# Nanobody variants against a cupin domain-containing protein

An arginine, set on a β-strand beside a stretch of nonpolar side chains, was the most distinctive residue of the site on the target, a cupin domain-containing protein. All structures, and all verdicts on whether a mutation strengthened, weakened or maintained binding, were computed rather than measured.

Target sequence: MSDATGVHATLADFDETGLALDEAIWREAEWGEMRVGYETYLQDFDDAPLLKGLPNDRCQCPHWGYLLSGRMTVLYADHEEVVEAGEIYYMAPDHTIEIDAGTVLIEFSPKDEFRKTAEVGERNLAELEDKQRETER

Starting nanobody: QLQLVESGGGLVQPGGSLRLSCEASGFDDFIDANYWYRQAPGKQRELVAFIFADGLTGYADSVKGRFTISRDNAKNTVYLQMNSLRPEDTAIYYCVTLALVDGMYGIYWGKGTPVTVSS

In silico complex, binder last:
Amino acid sequence: MSDATGVHATLADFDETGLALDEAIWREAEWGEMRVGYETYLQDFDDAPLLKGLPNDRCQCPHWGYLLSGRMTVLYADHEEVVEAGEIYYMAPDHTIEIDAGTVLIEFSPKDEFRKTAEVGERNLAELEDKQRETER
Amino acid sequence: QLQLVESGGGLVQPGGSLRLSCEASGFDDFIDANYWYRQAPGKQRELVAFIFADGLTGYADSVKGRFTISRDNAKNTVYLQMNSLRPEDTAIYYCVTLALVDGMYGIYWGKGTPVTVSS
């Protein structure tokens, strides 16, 4: 019981690159039971196409985070919320997001719920990229 | 004042090489990451390569094995070595920087340098 240990970091201290798209680049780590993301959105981003196949085609993973710069819109079934630079947020389950270019954020998510969404997103991304190549040929 | 100045673009034959440079000035604080983006006429901008301050790099599938990003911290300069160039690499190439400036993170874009790959 004497082995309690914490972590502190800057972007340069994150171990892995997660997502790398034209719109977004993530650095991420698992700290305790949480996925921690340092996410940069260099172009406008809409996650809805990546969430197809989840319950209600929306992310069921809750998120806690902070917008370091930029602007994000969180869309629920019957309303939306806008998060702006300098705000701390809680993002409840059953959402999609639209993120403006220039947004930088940190985000904490339960790792097991995050992984479930991420696996669906990776599959959908691969399918979208395949369709894009076929159309452009 | 903050500036990103790209250079090294131009006209080159297929199979040729170019080396793009991006010199950053006025960034007295920490630069977290550098990116190269490109945009061909009538197309969306796309990520080409990135490099983080710790040296981690990544590349778009379309350029992997042909392009190399590197960084010279002493000169505040980022490079993109482009080998085995193809006509589809024709685009305006943009240098992009993620940096902490005056206690706030920001994403800064250069004006771009044109690259044309043509016979």

Numbering is sequential along each chain and follows no antibody scheme. The arginine, target Arg27, initially met the binder's CDR2 loop. Binder aromatic residues covered target Ile25 and Leu42, while CDR3 reached target Leu68 and Val104. The starting nanobody served as the first working design, and all mutations were in the binder.

## 1. Phe50Asn

If tested, Phe50Asn should come out far behind the working design. The CDR2 phenylalanine had rested against target Ile25, and the candidate could not be placed reliably. A small polar amide was probably a poor cover for that hydrocarbon side chain.

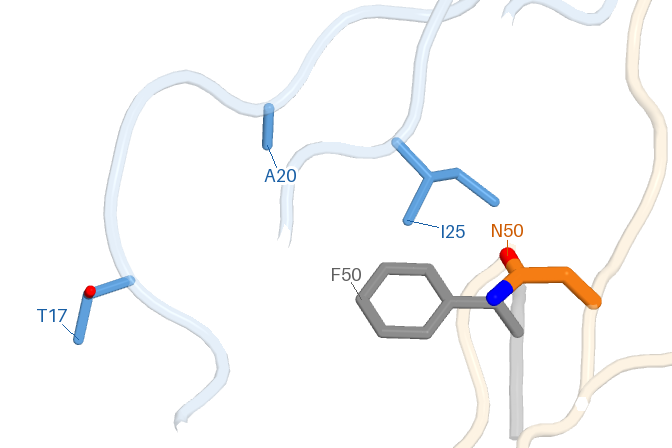
Phe50Asn, with the old side chain in gray, the new one in orange, and target Thr17, Ala20 and Ile25 in blue. Here and below, any dashes link polar atoms that lie close in one sampled model; the text counts only contacts that most of the models share.

## 2. Asp32Trp+Tyr35Glu+Tyr105Trp

Against the target, Asp32Trp+Tyr35Glu+Tyr105Trp was predicted to perform far worse than the working design. Binder Asp32 had contacted target Leu11, Tyr35 had spanned target Ile25 and Leu42, and Tyr105 had met target Leu68. No dependable complex emerged. Added bulk or a charge on nonpolar surface could have been responsible.

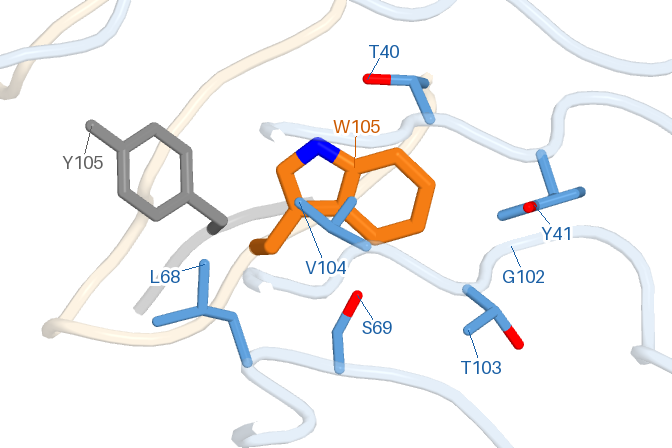
Tyr105Trp, overlaid on the earlier pose, near target Leu68, Ser69 and Val104.

## 3. Leu56Ser+Leu98Gly+Met104Glu

Leu56Ser+Leu98Gly+Met104Glu seemed to enhance predicted affinity greatly, and this candidate became the working design. Binder position 56 left target Arg27 and grazed Asp15, position 98 lost its faint contacts, and position 104 had no stable partner before or after.

The salt bridge to target Arg27 passed from binder Asp54 to Asp32. Binder Tyr105 gained contact with target Val104, while Tyr37 stopped leaning on target Asp22. The rearrangement may have helped, but no single mutation could be credited.

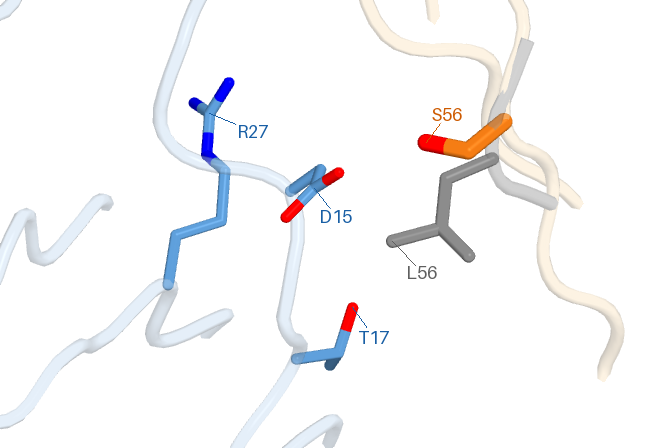
Leu56Ser with target Asp15, Thr17 and Arg27.

## 4. Ile107Val

Ile107Val was expected to fall far behind the working design. In CDR3, isoleucine had touched target Gly102 and Val104, whereas valine touched Leu42 and Gly102. Being one carbon shorter apparently cost it the reach to Val104.

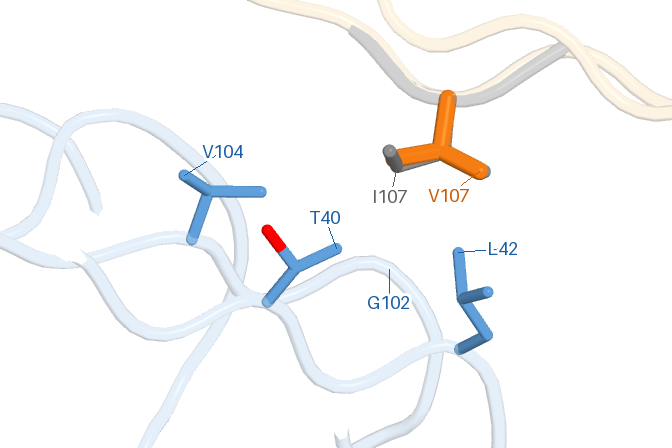
Ile107Val with target Thr40, Leu42, Gly102 and Val104.

## 5. Phe50Leu

In the modelling, Phe50Leu performed much worse than the working design. Leucine still met target Ile25, so the contacts did not explain the loss. A broad, flat ring may have fitted better than a branched chain.

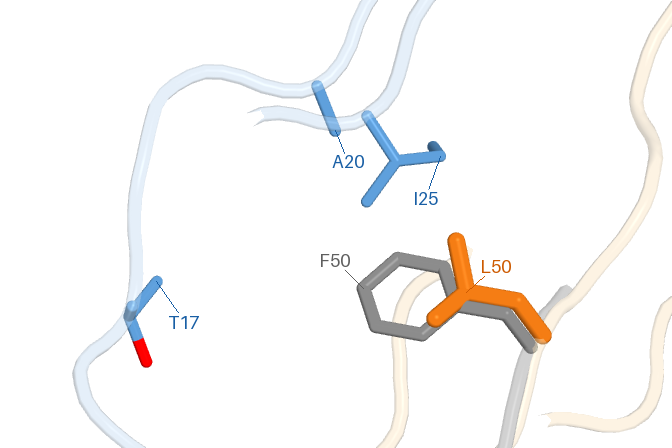
Phe50Leu beside target Thr17, Ala20 and Ile25.

## 6. Ile107Met

Ile107Met appeared to diminish computed affinity sharply. Isoleucine had sat against target Gly102 and Val104, but the methionine candidate had no trustworthy placement. Together with the valine result, this suggested that both size and branching mattered.

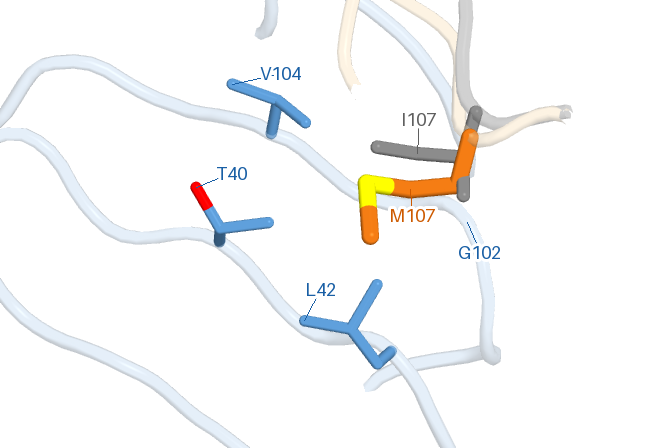
Ile107Met, overlaid on the earlier pose, among target Thr40, Leu42, Gly102 and Val104.

## 7. Ala33Lys

In a test, Ala33Lys would be expected to trail the working design widely. The CDR1 alanine had only brushed target Arg27, and the candidate's binding mode was uncertain. Lysine may have crowded the site and repelled the arginine.

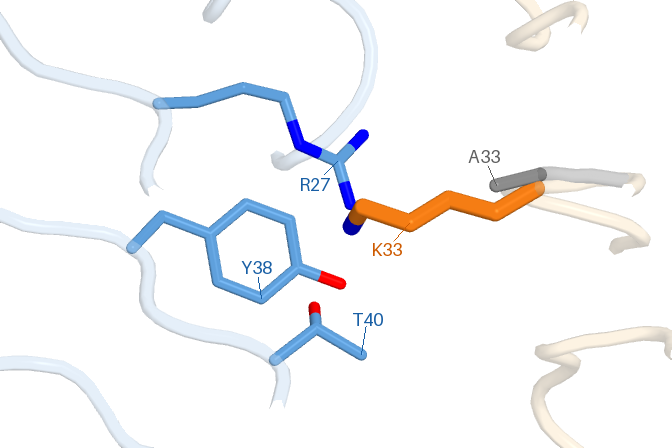
Ala33Lys, overlaid on the earlier pose, near target Arg27, Tyr38 and Thr40.

## 8. Ala33Glu+Phe50His+Ser56Asn

Ala33Glu+Phe50His+Ser56Asn fared far worse than the working design in the predictions. Binder Ala33 and Ser56 had lightly touched target Arg27 and Asp15, respectively, and Phe50 had covered target Ile25. The new contacts could not be established. Losing Phe50 was a plausible cause, given the single mutations there, but was not isolated.

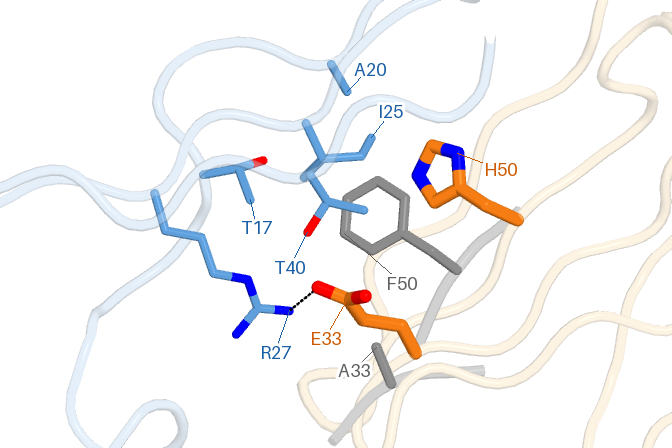
Phe50His and Ala33Glu with target Ala20, Ile25, Arg27 and Thr40.

## 9. Tyr35Val

Tyr35Val seemed to reduce modelled affinity severely. The CDR1 tyrosine had bridged target Ile25 and Leu42, but valine reached only Leu42. Binder Tyr105 also lost target Leu68, and Ile107 lost target Val104, suggesting that the large ring helped to seat CDR3.

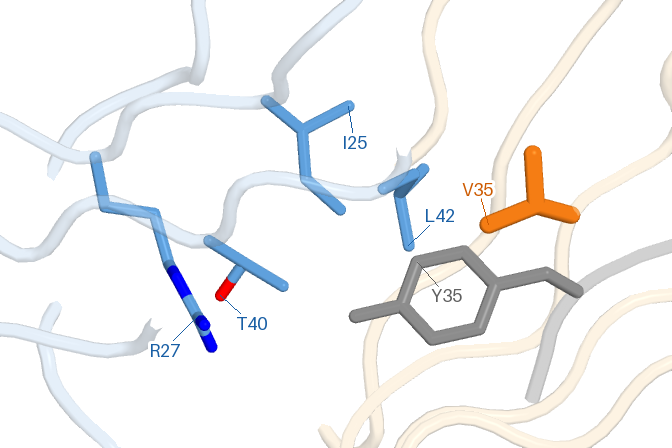
Tyr35Val with target Ile25, Arg27, Thr40 and Leu42.

## 10. Phe52Gln

Phe52Gln was predicted to finish far behind the working design. The CDR2 ring had lain against target Ile25 and Arg27. Glutamine kept Arg27 and hydrogen-bonded to target Thr17, while binder Tyr37 gained contact with target Gln43. These polar partners apparently did not compensate for lost coverage of Ile25.

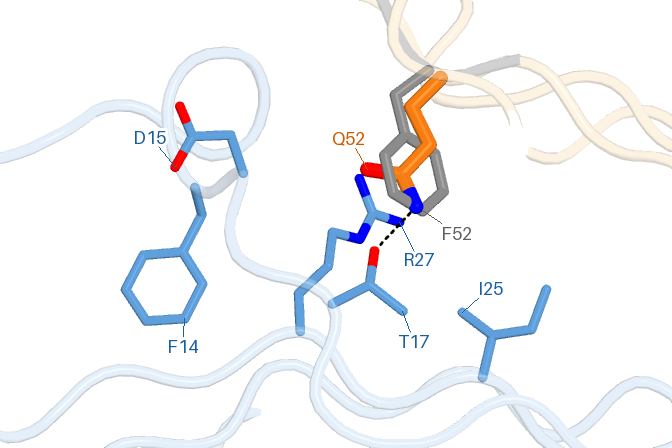
Phe52Gln with target Asp15, Thr17, Ile25 and Arg27.

## 11. Phe30Arg+Phe52Ser+Val96Tyr

Phe30Arg+Phe52Ser+Val96Tyr was computed to perform much worse than the working design. Binder Phe30 had contacted target Leu11 and Ala12, Phe52 had met target Ile25 and Arg27, and Val96 had skimmed target Leu42. No reliable arrangement was found. The loss of the phenylalanines or crowding at position 96 may have contributed.

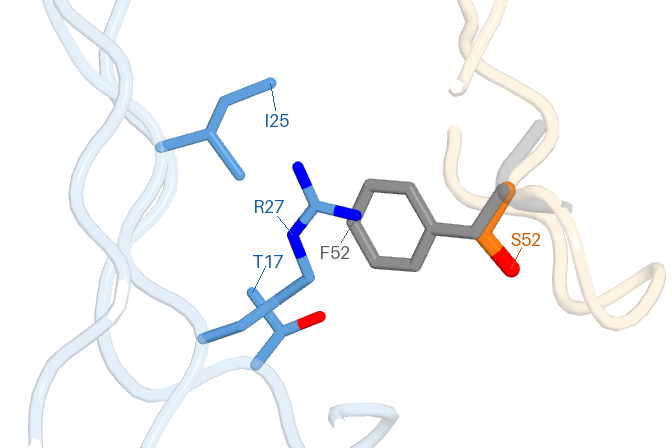
Phe52Ser, overlaid on the earlier pose, near target Thr17, Ile25 and Arg27.

## 12. Phe50Arg+Asp54Glu+Tyr105His

Phe50Arg+Asp54Glu+Tyr105His appeared to weaken predicted binding greatly. Binder Phe50 had covered target Ile25, and Asp54 had sat near the like-charged target Asp15. Binder Tyr105 had touched target Leu11, Leu68 and Val104 and hydrogen-bonded to Tyr38. The candidate's geometry was unresolved, but arginine probably suited Ile25 poorly, and glutamate retained the negative charge at position 54.

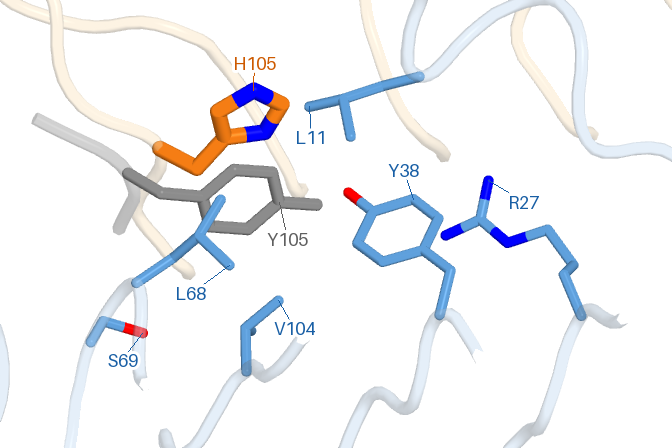
Tyr105His, overlaid on the earlier pose, with target Leu11, Tyr38, Leu68 and Val104.

## 13. Asp54Met

If tested, Asp54Met should come out ahead of the working design, and it was carried forward. Methionine settled against target Asp15, probably relieving repulsion between the carboxylates. The rest of CDR2 also engaged more fully: binder Phe50 reached target Ala20, Phe52 reached target Asp15, and Ser56 hydrogen-bonded to that aspartate's backbone.

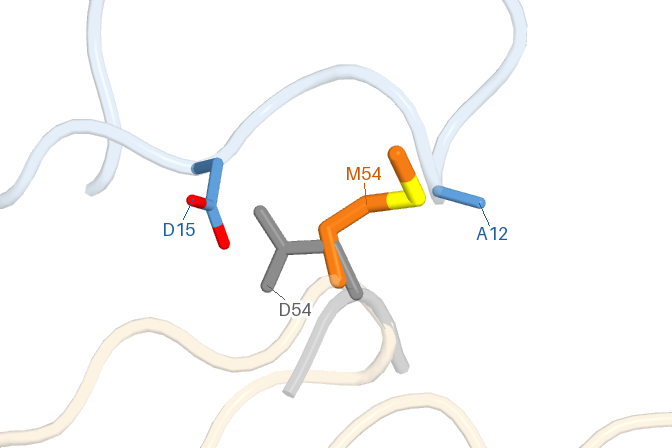
Asp54Met beside target Ala12 and Asp15.

## 14. Asp32Ile+Met54Arg+Tyr105Ile

Against the target, Asp32Ile+Met54Arg+Tyr105Ile was modelled as far worse than the working design. Binder Asp32 had formed a salt bridge with target Arg27, Met54 had touched target Asp15, and both Asp32 and Tyr105 had hydrogen-bonded to target Tyr38. The candidate yielded no credible complex. Isoleucine side chains could supply none of those polar bonds, although the individual effects were not separated.

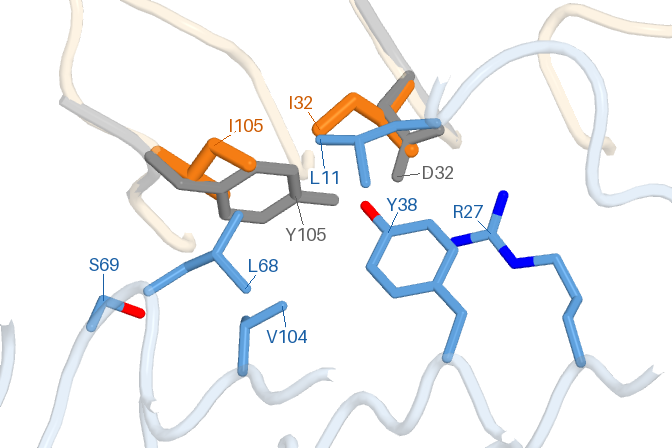
Tyr105Ile and Asp32Ile, overlaid on the earlier pose, with target Arg27, Tyr38, Leu68 and Val104.

## 15. Met54Asn+Gly98Glu+Glu104Pro

Met54Asn+Gly98Glu+Glu104Pro seemed to cut computed affinity steeply. Binder position 54 exchanged target Asp15 for glancing contact with Ala12 and Phe14, and position 104 remained unengaged.

Binder Glu98 formed a salt bridge with target Arg27 and hydrogen bonds with Tyr38 and Thr40, while binder Asp32 lost its hold on Arg27 and Tyr38. Binder Ile107 gained target Thr40 and Leu42. Glutamate may have displaced a better partner and paid a cost for shedding water, though the other mutations could also have contributed.

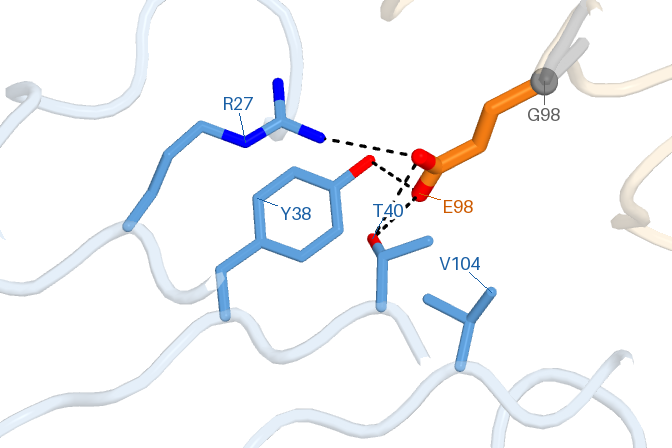
Gly98Glu with target Arg27, Tyr38, Thr40 and Val104.

## 16. Gly98Leu

Gly98Leu was expected to come out ahead of the working design and was kept, restoring the starting residue. Glycine had lacked a stable partner, whereas leucine lightly touched target Arg27, Tyr38, Thr40 and Val104.

Binder Asp32, Ser56 and Val96 gained close contact with target Ala12, Asp15 and Leu42, respectively. Binder Tyr105 lost its hydrogen bond to target Tyr38 and its contact with Val104. Leucine may have filled space or steadied CDR3 without competing for the arginine's charge.

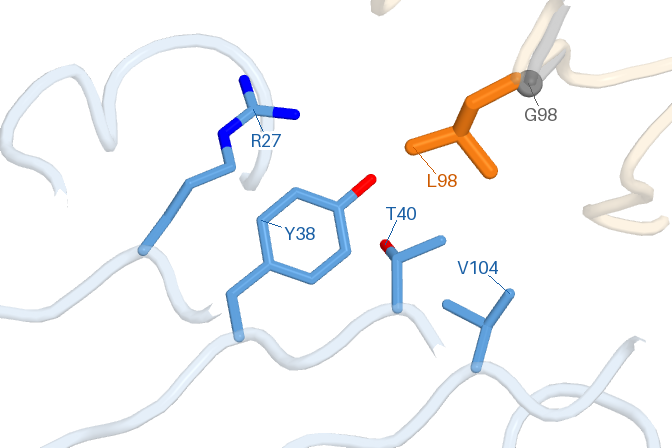
Gly98Leu with target Arg27, Tyr38, Thr40 and Val104.

## The final design and the target's preferences

The best design overall carried Asp54Met+Leu56Ser+Met104Glu. It was predicted to bind far better than the start, with a confidently modelled interface.

Final sequence: QLQLVESGGGLVQPGGSLRLSCEASGFDDFIDANYWYRQAPGKQRELVAFIFAMGSTGYADSVKGRFTISRDNAKNTVYLQMNSLRPEDTAIYYCVTLALVDGEYGIYWGKGTPVTVSS

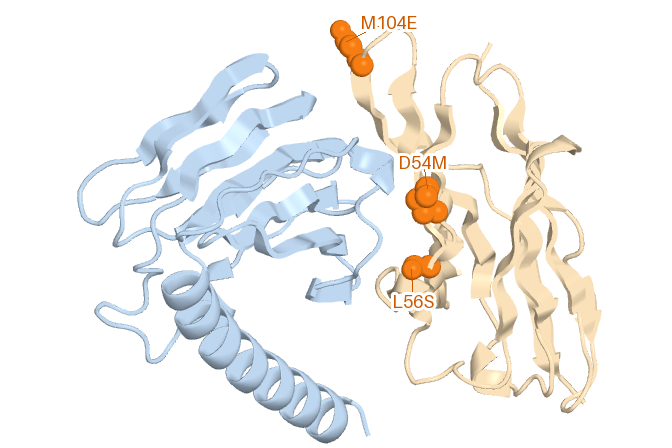
The final complex, with the target in pale blue, the binder in pale orange and the side chains that differ from the start as orange spheres.

The predictions favored aromatic side chains at binder positions 35, 50 and 52 around target Ile25, and isoleucine at 107 against target Thr40, Leu42, Gly102 and Val104. Single mutations supported each of these preferences. Binder Tyr105 and Phe30 also contacted the target but were changed only in combinations. Framework Tyr37, Arg45 and Leu47, which hydrogen-bonded to target Asp22 or Gln43, were never varied.

On the polar side, the favored models paired binder Asp32 with target Arg27 and Tyr38, and placed uncharged Met54 and hydrogen-bonding Ser56 beside target Asp15. They kept a small residue at binder position 33 and preferred leucine to glycine at 98, while Glu104 had no evident contact role. The predictions argued against shrinking the aromatic residues or making them polar, reshaping Ile107, or placing like charges beside target Asp15 or Arg27. More tentatively, they disfavored a second acid competing for that arginine.